Redesigning an antibody Fv against a vertebrate glutaredoxin-like protein

The target was a vertebrate glutaredoxin-like protein: TTFSPSDLKNFLIYTLTLFLSNFNICFNKPCPLCDEAKEVLEPYKKRFILQEVDITLPENSGWYDKYKYDIPVFHFNGKFLMKHRVDIQKFEDRLRKLELQSEGSQ

The starting Fv, numbered sequentially along each chain, was: VH: QVQLQESGPGLVKPSETLSLTCTVSGGLISPSYWSWIRQPPGKGLEWIGYISSSGIPNYNPSLKSRVTISVDTAKNQFSLNLNSVTAADTAVYYCARAETVTLSDDYEYHAMDVWGQGTPVTVSS VL: DIVMTQSPLSLPVTPGEPASMSCRSSQSLLDDDGYNELDWYLQKPGQSPQLLIYLASKRFSGVSDRFSGSGSGTNFTLKISRVEAEDVGVYYCMQTDLQPYTFGPGTKVDIK

Backbone model:
């Protein structure tokens, strides 16, 4: 119980979780659809935090079983958003909805 | 079948930290969202927040400054810490699993399908 | 925050008869895909809540077909076609459209 409450106040309000696989023959390359997703989302990177979950890691075997045929899969603040390719309109709509709630709800 | 059990002290003094643990049995803690909910005496339910097995939490803003939810996948447990408690934090505390109840190939929805039995916590001098 | 209200707060029922209760939200619960993100829970006396209905109208696995949910947008209804003694408890609606997720105040169902 050494955690400071103030350290937790800085945790992410808007987290996009990307379930992906980093495994490939070259080892150093992320998946092509994951690269495409990051490029499309780059203009928005200051408005959300990207969390990557590599489903091929042993600690993520449950996610592998769930998503191995569907990657990349996107959750936004713990809630499913989309899969495969980024639907930028859907992403923008969800992000804007969250931002407006934060500004108007106190 | 997955089962959840809350544990922790039932009595906490004001200004101290409430610490609870939810132990998961009958399955592994990944790949779901693991939630805490509370119910003050004679009142309704309040969502506290949840955490994924990957360690990113989401908290009710009303509690965000005081709450920490954490996960320990090795012990198959997740935990709640609530700092600086007052009498208003007296409640029965529940842990719950939010699991997929998906409707179609392109839509996924999570609902709290398994709940713990609840553990009463009193904040008193 | 989305405010959830329920009516009636107390619902005395007679076994064998139908029962109906409502839940309203302060704003639409339709998500980006056109689904109403509203769940119903039953808390029987001395027990933890249990999921009955998700997405406004879908019965959770194992839930009796005597329970049905309907509604859209801001107005939702839970119906019990024929009340049984084990249906006694408090029924909560909960929205998951926007965080923080919020519950209604509950409808307490008692045998009369």
């Amino acid at each position: 119980t050494t955690f400071s409450p103030s350290d937790l106040k800085n945790f992410l309000i808007y987290t996009l979780t990307l379930f992906l696989s980093n495994f490939n023959i070259c080892f150093n390359k992320p998946c092509p659809l994951c690269d495409e997703a990051k490029e499309v989302l780059e203009p928005y990177k200051k408005r959300f935090i990207l969390q990557e979950v590599d489903i091929t890691l042993p600690e993520n075997s449950g996610w592998y079983d769930k998503y191995k045929y569907d990657i990349p899969v996107f959750h936004f603040n713990g809630k499913f958003l989309m899969k495969h390719r980024v639907d930028i309109q859907k992403f923008e709509d969800r992000l804007r909805k969250l931002e407006l709630q934060s500004e108007g709800s106190q | 079948q997955v089962q959840l059990q809350e544990s922790g002290p039932g009595l906490v003094k004001p200004s101290e930290t409430l610490s609870l643990t939810c132990t998961v049995s009958g399955g592994l803690i990944s790949p779901s969202y693991w939630s805490w909910i509370r119910q003050p005496p004679g009142k309704g339910l309040e969502w506290i927040g949840y955490i994924s097995s990957s360690g990113i939490p989401n908290y009710n803003p009303s509690l965000k400054s005081r709450v920490t939810i954490s996960v320990d996948t090795a012990k198959n447990q997740f935990s709640l810490n609530l700092n600086s408690v007052t009498a208003a934090d007296t409640a029965v505390y529940y842990c719950a699993r939010a699991e997929t109840v998906t409707l179609s190939d392109d839509y996924e929805y999570h609902a709290m399908d398994v709940w713990g039995q609840g553990t009463p916590v009193t904040v008193s001098s | 925050d989305i405010v959830m209200t329920q009516s009636p707060l107390s619902l005395p029922v007679t076994p064998g008869e139908p029962a109906s209760m409502s839940c309203r939200s302060s704003q639409s619960l339709l998500d980006d895909d056109g689904y109403n993100e509203l769940d119903w829970y039953l808390q029987k006396p001395g027990q933890s809540p249990q999921l009955l209905i998700y997405l406004a109208s879908k019965r959770f696995s194992g839930v009796s077909d005597r329970f049905s949910g309907s509604g859209s947008g801001t107005n939702f209804t839970l119906k019990i076609s024929r009340v049984e003694a084990e249906d006694v408890g408090v029924y909560y609606c909960m929205q998951t459209d926007l965080q923080p997720y919020t519950f209604g105040p509950g409808t307490k169902v008692d045998i009369k």

Every structure and binding outcome here came from computer prediction, and none was measured.

1. We began with VH E108D/VL Q99E, which left predicted binding about where it was. The shorter VH Asp108 kept its hydrogen bond to the target's Tyr67 and its packing on Phe80, but lost the salt bridge to Lys66, which VH Glu99 picked up, perhaps compensating. VL Glu99 gave up a hydrogen bond to the target's Asn77 backbone. The parent sequence stayed.

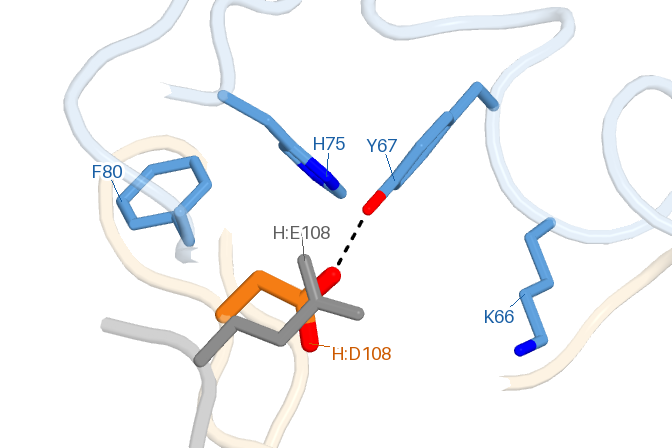
VH E108D with target Lys66, Tyr67, His75 and Phe80; in the close-ups, old side chains are gray, new ones orange and target residues blue. The close-ups each come from a single predicted structure, whose polar contacts are dashed; only those that persist from model to model count as bonds in the text.

2. The VH P57V variant was predicted to bind about as tightly as the parent sequence, and was set aside. Neither proline nor valine at this CDR-H2 position made steady contact with the target, so there was presumably little to gain or lose.

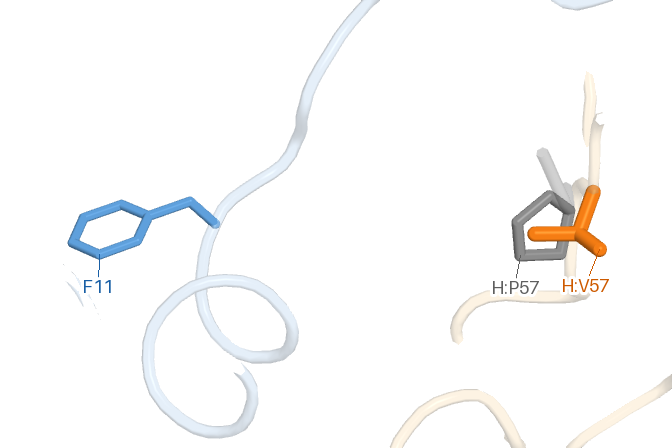
VH P57V with target Phe11.

3. After VH S32K/D106L, the binder was expected to bind more loosely, and we dropped the pair. VH Ser32 and Asp106 had only grazed the target's Trp63 and Phe80, respectively. The variant had no reliable modelled pose, so contacts could not tell us which change mattered.

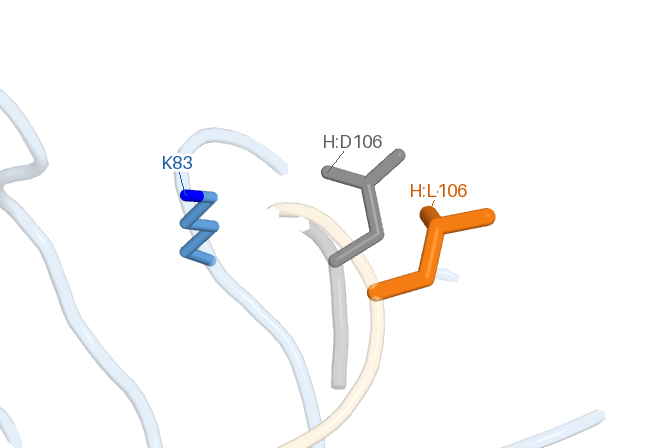
VH D106L with target Lys83.

4. VH D105S/VL D33I made little difference to predicted binding, and the parent sequence stood. VH Asp105 lost its backbone hydrogen bond to the target's Lys83, and isoleucine could not replace the salt bridge from VL Asp33 to target Lys90. However, the Fv settled into a different pose, so this round did not show that those contacts were dispensable in the original one.

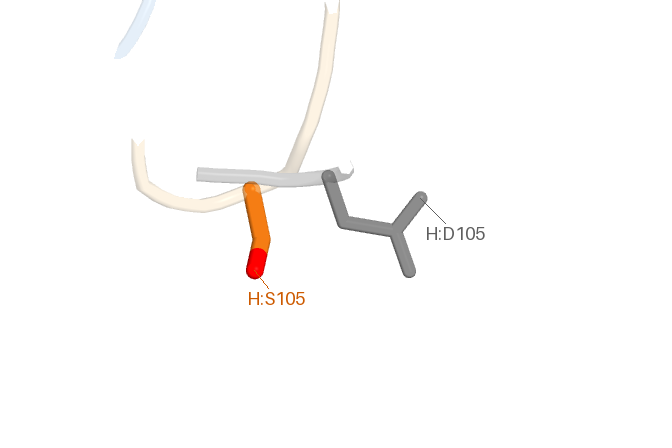
VH D105S, with the old binder laid onto the new pose and no target residue near enough to draw.

5. The VH I56L change was neutral for computed binding and was not kept. In CDR-H2, isoleucine had rested against the target's Gln51, whereas leucine leaned on Thr15. This looked like an even trade between side chains of equal size.

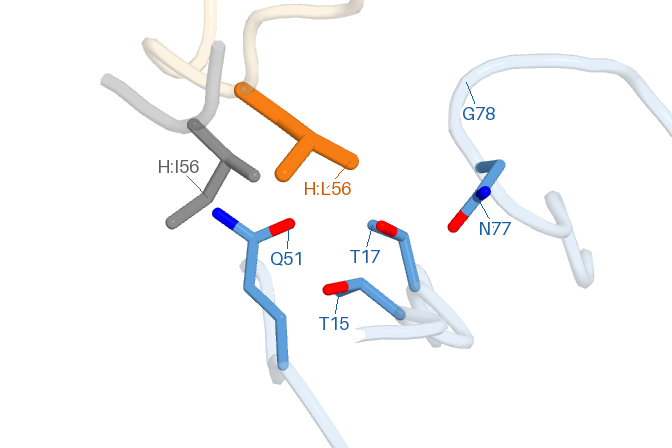
VH I56L with target Thr15, Thr17, Gln51, Asn77 and Gly78.

6. With VH P57V/D106E, the modelled hold on the target stayed much the same, and we kept the parent sequence. VH Val57 again had no steady partner, while VH Glu106 merely brushed the target's Phe80 and Lys90. VH His110 gained a hydrogen bond to target Lys66, possibly offset by VH Asp105 approaching the like-charged target Asp70.

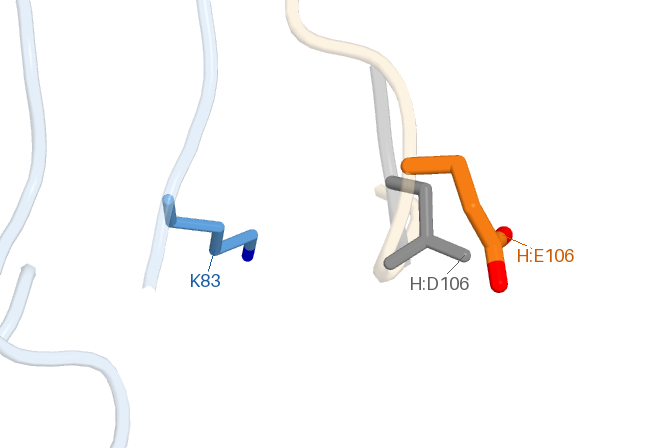
VH D106E with target Lys83.

7. VH P31G strengthened predicted binding greatly and became the parent sequence. The proline, in CDR-H1, had lain against the target's Gly62 and Trp63; glycine instead made a backbone hydrogen bond to target Lys66. VH Ser30 now reached the target's Asn60 and Gly62 backbone, and VH Tyr33 packed against Trp63, although VH Glu108 lost its salt bridge. Removing the rigid ring probably let the loop settle closer against this helix.

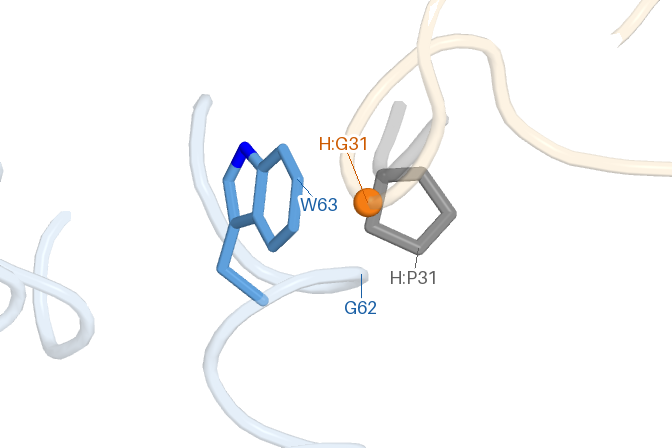
VH P31G with target Gly62 and Trp63.

8. The VH E108Y variant was predicted to bind less tightly than the parent sequence and was discarded. The tyrosine, in CDR-H3, still packed on the target's Tyr67 and Phe80, but its hydrogen bond went to Asp70 instead of Tyr67. VH Asp106 gained a salt bridge to target Lys83, while VH Ser53 lost its hydrogen bond to target Trp63. Since aspartate had been tolerated in round 1, the ring's bulk may have disturbed the wider fit.

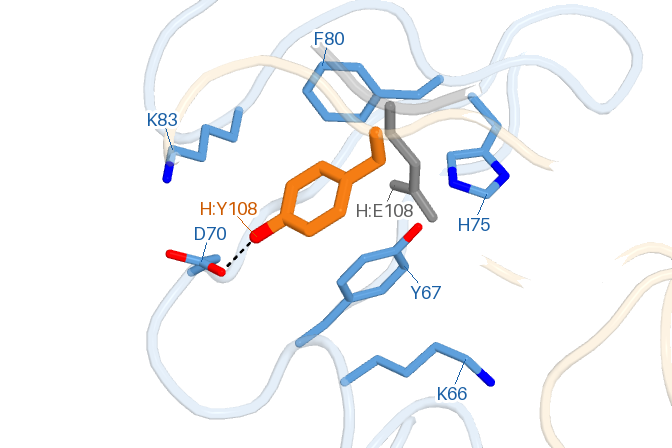
VH E108Y with target Lys66, Tyr67, Asp70, His75, Phe80 and Lys83.

9. After VH I29D, predicted binding was far looser, and the parent sequence stayed. The isoleucine had no steady target contact, and the aspartate actually gained a salt bridge to the target's Lys66. But VH Thr100 lost its hydrogen bond to that lysine, and VH Ser53 lost its bond to target Trp63. A hydrophobic residue here often anchors CDR-H1 in its own domain, so the charge may have reshaped the loop.

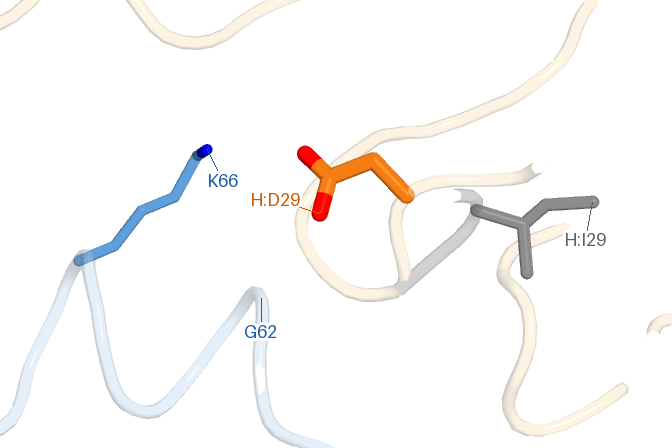
VH I29D with target Gly62 and Lys66.

10. VH S32N/I56F made the binder bind better in the prediction, and both changes were carried forward. Where serine had grazed the target's Trp63, VH Asn32 hydrogen-bonded to Lys66. VH Phe56 kept the contact with target Gln51 and extended its ring to Val53. VH Ser30 also gained hydrogen bonds to the target backbone at Glu59 and Ser61. Either an amide beside the lysine or broader packing on the strand could have helped; neither was tested alone.

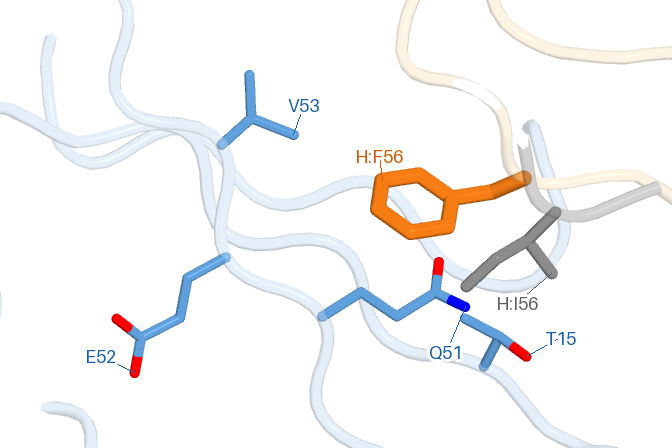
VH I56F with target Thr15, Gln51, Glu52 and Val53.

11. The VH G31I change hurt computed binding, so glycine stayed. Isoleucine packed against the target's Gly62, Trp63 and Lys66, but the backbone hydrogen bond to Lys66 disappeared, as did those from VH Ser30 to the target's Glu59 and Ser61 backbone. Like the original proline, this side chain seemed to obstruct the loop's close fit.

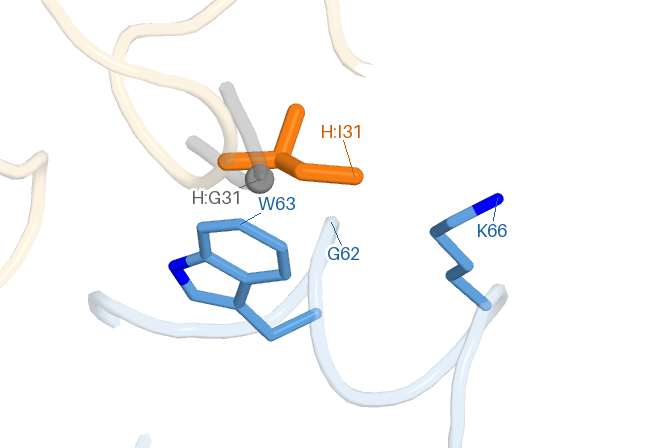
VH G31I with target Gly62, Trp63 and Lys66.

12. With VH G31L/S54D, the expected hold loosened sharply, and we dropped both changes. VH Gly31 had bonded to the target's Lys66, and VH Ser54 to Asn60 and Trp63. No trustworthy pose emerged for the variant. Crowding at VH position 31 would fit the previous round, but the aspartate could also have been responsible.

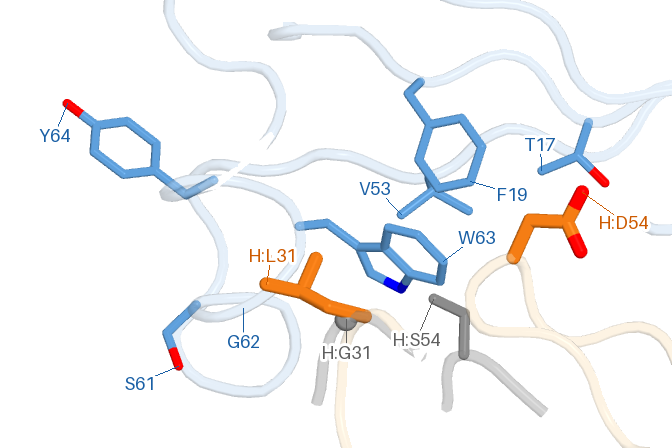
VH S54D and G31L laid onto the earlier design's pose, with target Phe19, Val53, Ser61, Gly62 and Trp63.

13. VH H110N strengthened predicted binding and entered the parent sequence. At this CDR-H3 position, histidine and asparagine both hydrogen-bonded to the backbone of the target's Gly78. The smaller amide may have fitted more comfortably, but the contacts did not explain the gain.

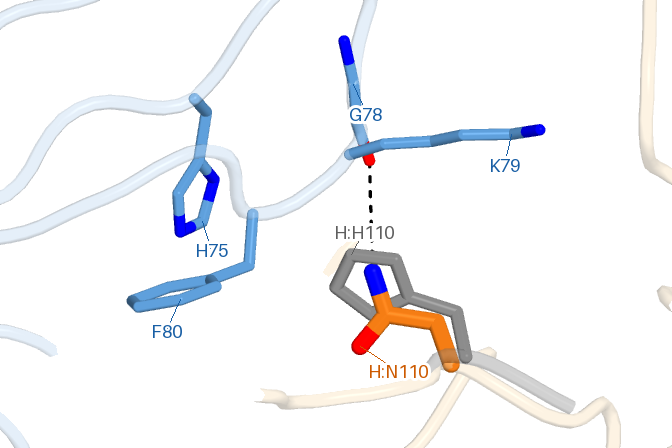
VH H110N with target His75, Gly78, Lys79 and Phe80.

14. The VH P57S/VL D32L variant was modelled as binding about as tightly as the parent sequence, which we retained. VH position 57 still made no steady contact. In CDR-L1, VL Leu32 exchanged a salt bridge to the target's Arg94 for packing on Asp93. VH Ser54 lost its hydrogen bonds to target Asn60 and Trp63, while VH Phe56 gained contacts with target Thr15 and Asn77. The gains and losses apparently balanced.

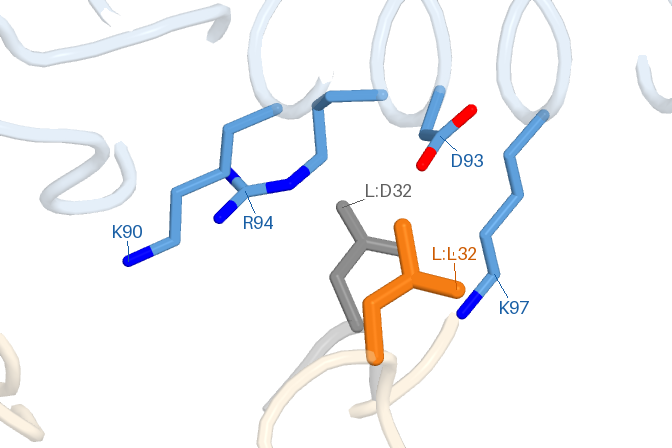
VL D32L with target Lys90, Asp93, Arg94 and Lys97.

15. After VH S53M/VL D31W, the binder was predicted to bind much more loosely, and neither change survived. Methionine could not replace the hydrogen bond from VH Ser53 to the target's Trp63. VL Trp31 packed on target Arg94, where aspartate had only skimmed Lys97. Meanwhile, VL Asp32 lost its bridge to Arg94 and sat near the like-charged target Asp93. Either change could have caused the decline.

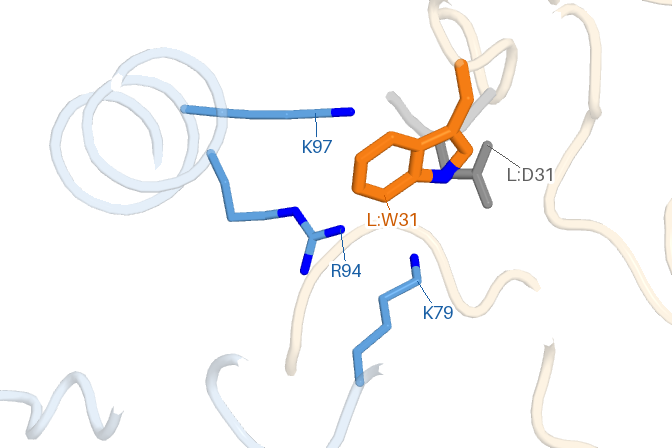
VL D31W with target Lys79, Arg94 and Lys97.

16. VH S54L made computed binding worse and was not kept. Leucine packed against the target's Phe19, Val53 and Trp63, but gave up serine's hydrogen bonds to Asn60 and Trp63. Losing those had been tolerated in round 14, so added bulk may have mattered more. Consistent with that, VH Ser30 lost its bonds to the target's Glu59 and Ser61 backbone, and VH Glu99 lost its salt bridge to target Lys66.

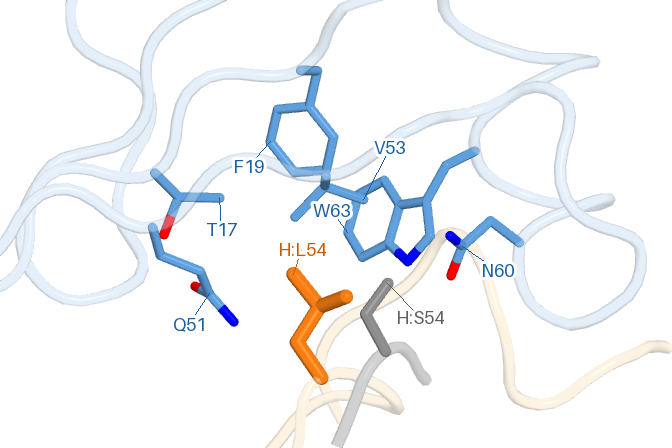
VH S54L with target Thr17, Phe19, Gln51, Val53, Asn60 and Trp63.

The best design carried VH P31G/S32N/I56F/H110N and was predicted to bind far better than the starting Fv, with a confidently modelled interface. Its sequence was: VH: QVQLQESGPGLVKPSETLSLTCTVSGGLISGNYWSWIRQPPGKGLEWIGYISSSGFPNYNPSLKSRVTISVDTAKNQFSLNLNSVTAADTAVYYCARAETVTLSDDYEYNAMDVWGQGTPVTVSS VL: DIVMTQSPLSLPVTPGEPASMSCRSSQSLLDDDGYNELDWYLQKPGQSPQLLIYLASKRFSGVSDRFSGSGSGTNFTLKISRVEAEDVGVYYCMQTDLQPYTFGPGTKVDIK

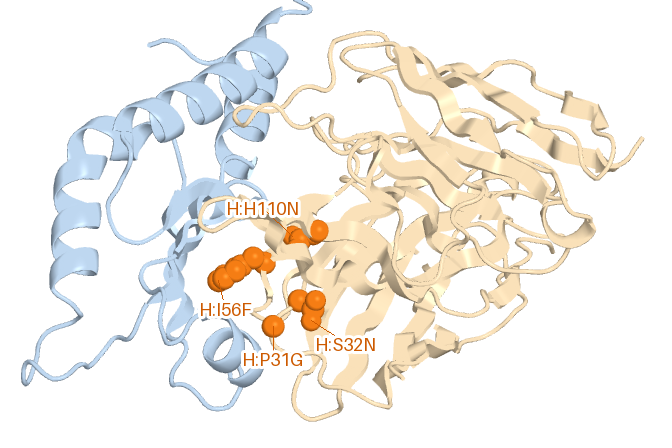
The final complex, with the target pale blue, the binder pale orange and the changed side chains as orange spheres.

So what did this target want? Around its Glu59 to Lys66 stretch, the predictions favored small residues that could approach closely and make hydrogen bonds: glycine at VH 31 and serines at VH 30, 53 and 54. VH Glu99 and Thr100 engaged the target's Lys66, and the acidic VH Glu108 met Tyr67 and Phe80. Aromatic VH Tyr33 and Tyr50 covered the patch around target His75 and Gly78, where asparagine was preferred to histidine at VH 110. VH Asn32 and Phe56 were favored as a pair, although only the phenylalanine's packing on target Gln51 stood out in the final model.

The target's basic residues were met by acids: Lys83 by VH Asp105, and Arg94, Lys90, Lys79 and Lys97 by VL Asp32, Asp33, Glu37 and Asp97, respectively. None was tested alone, and the bridge to Arg94 appeared replaceable. VH 57 tolerated both substitutions tried.

The predictions argued against a charge at VH 29 and against bulk at VH 31, 54 and 108. Each of those changes offered a new contact, but appeared to cost the neighboring residues their fit around the target's Trp63 and Lys66.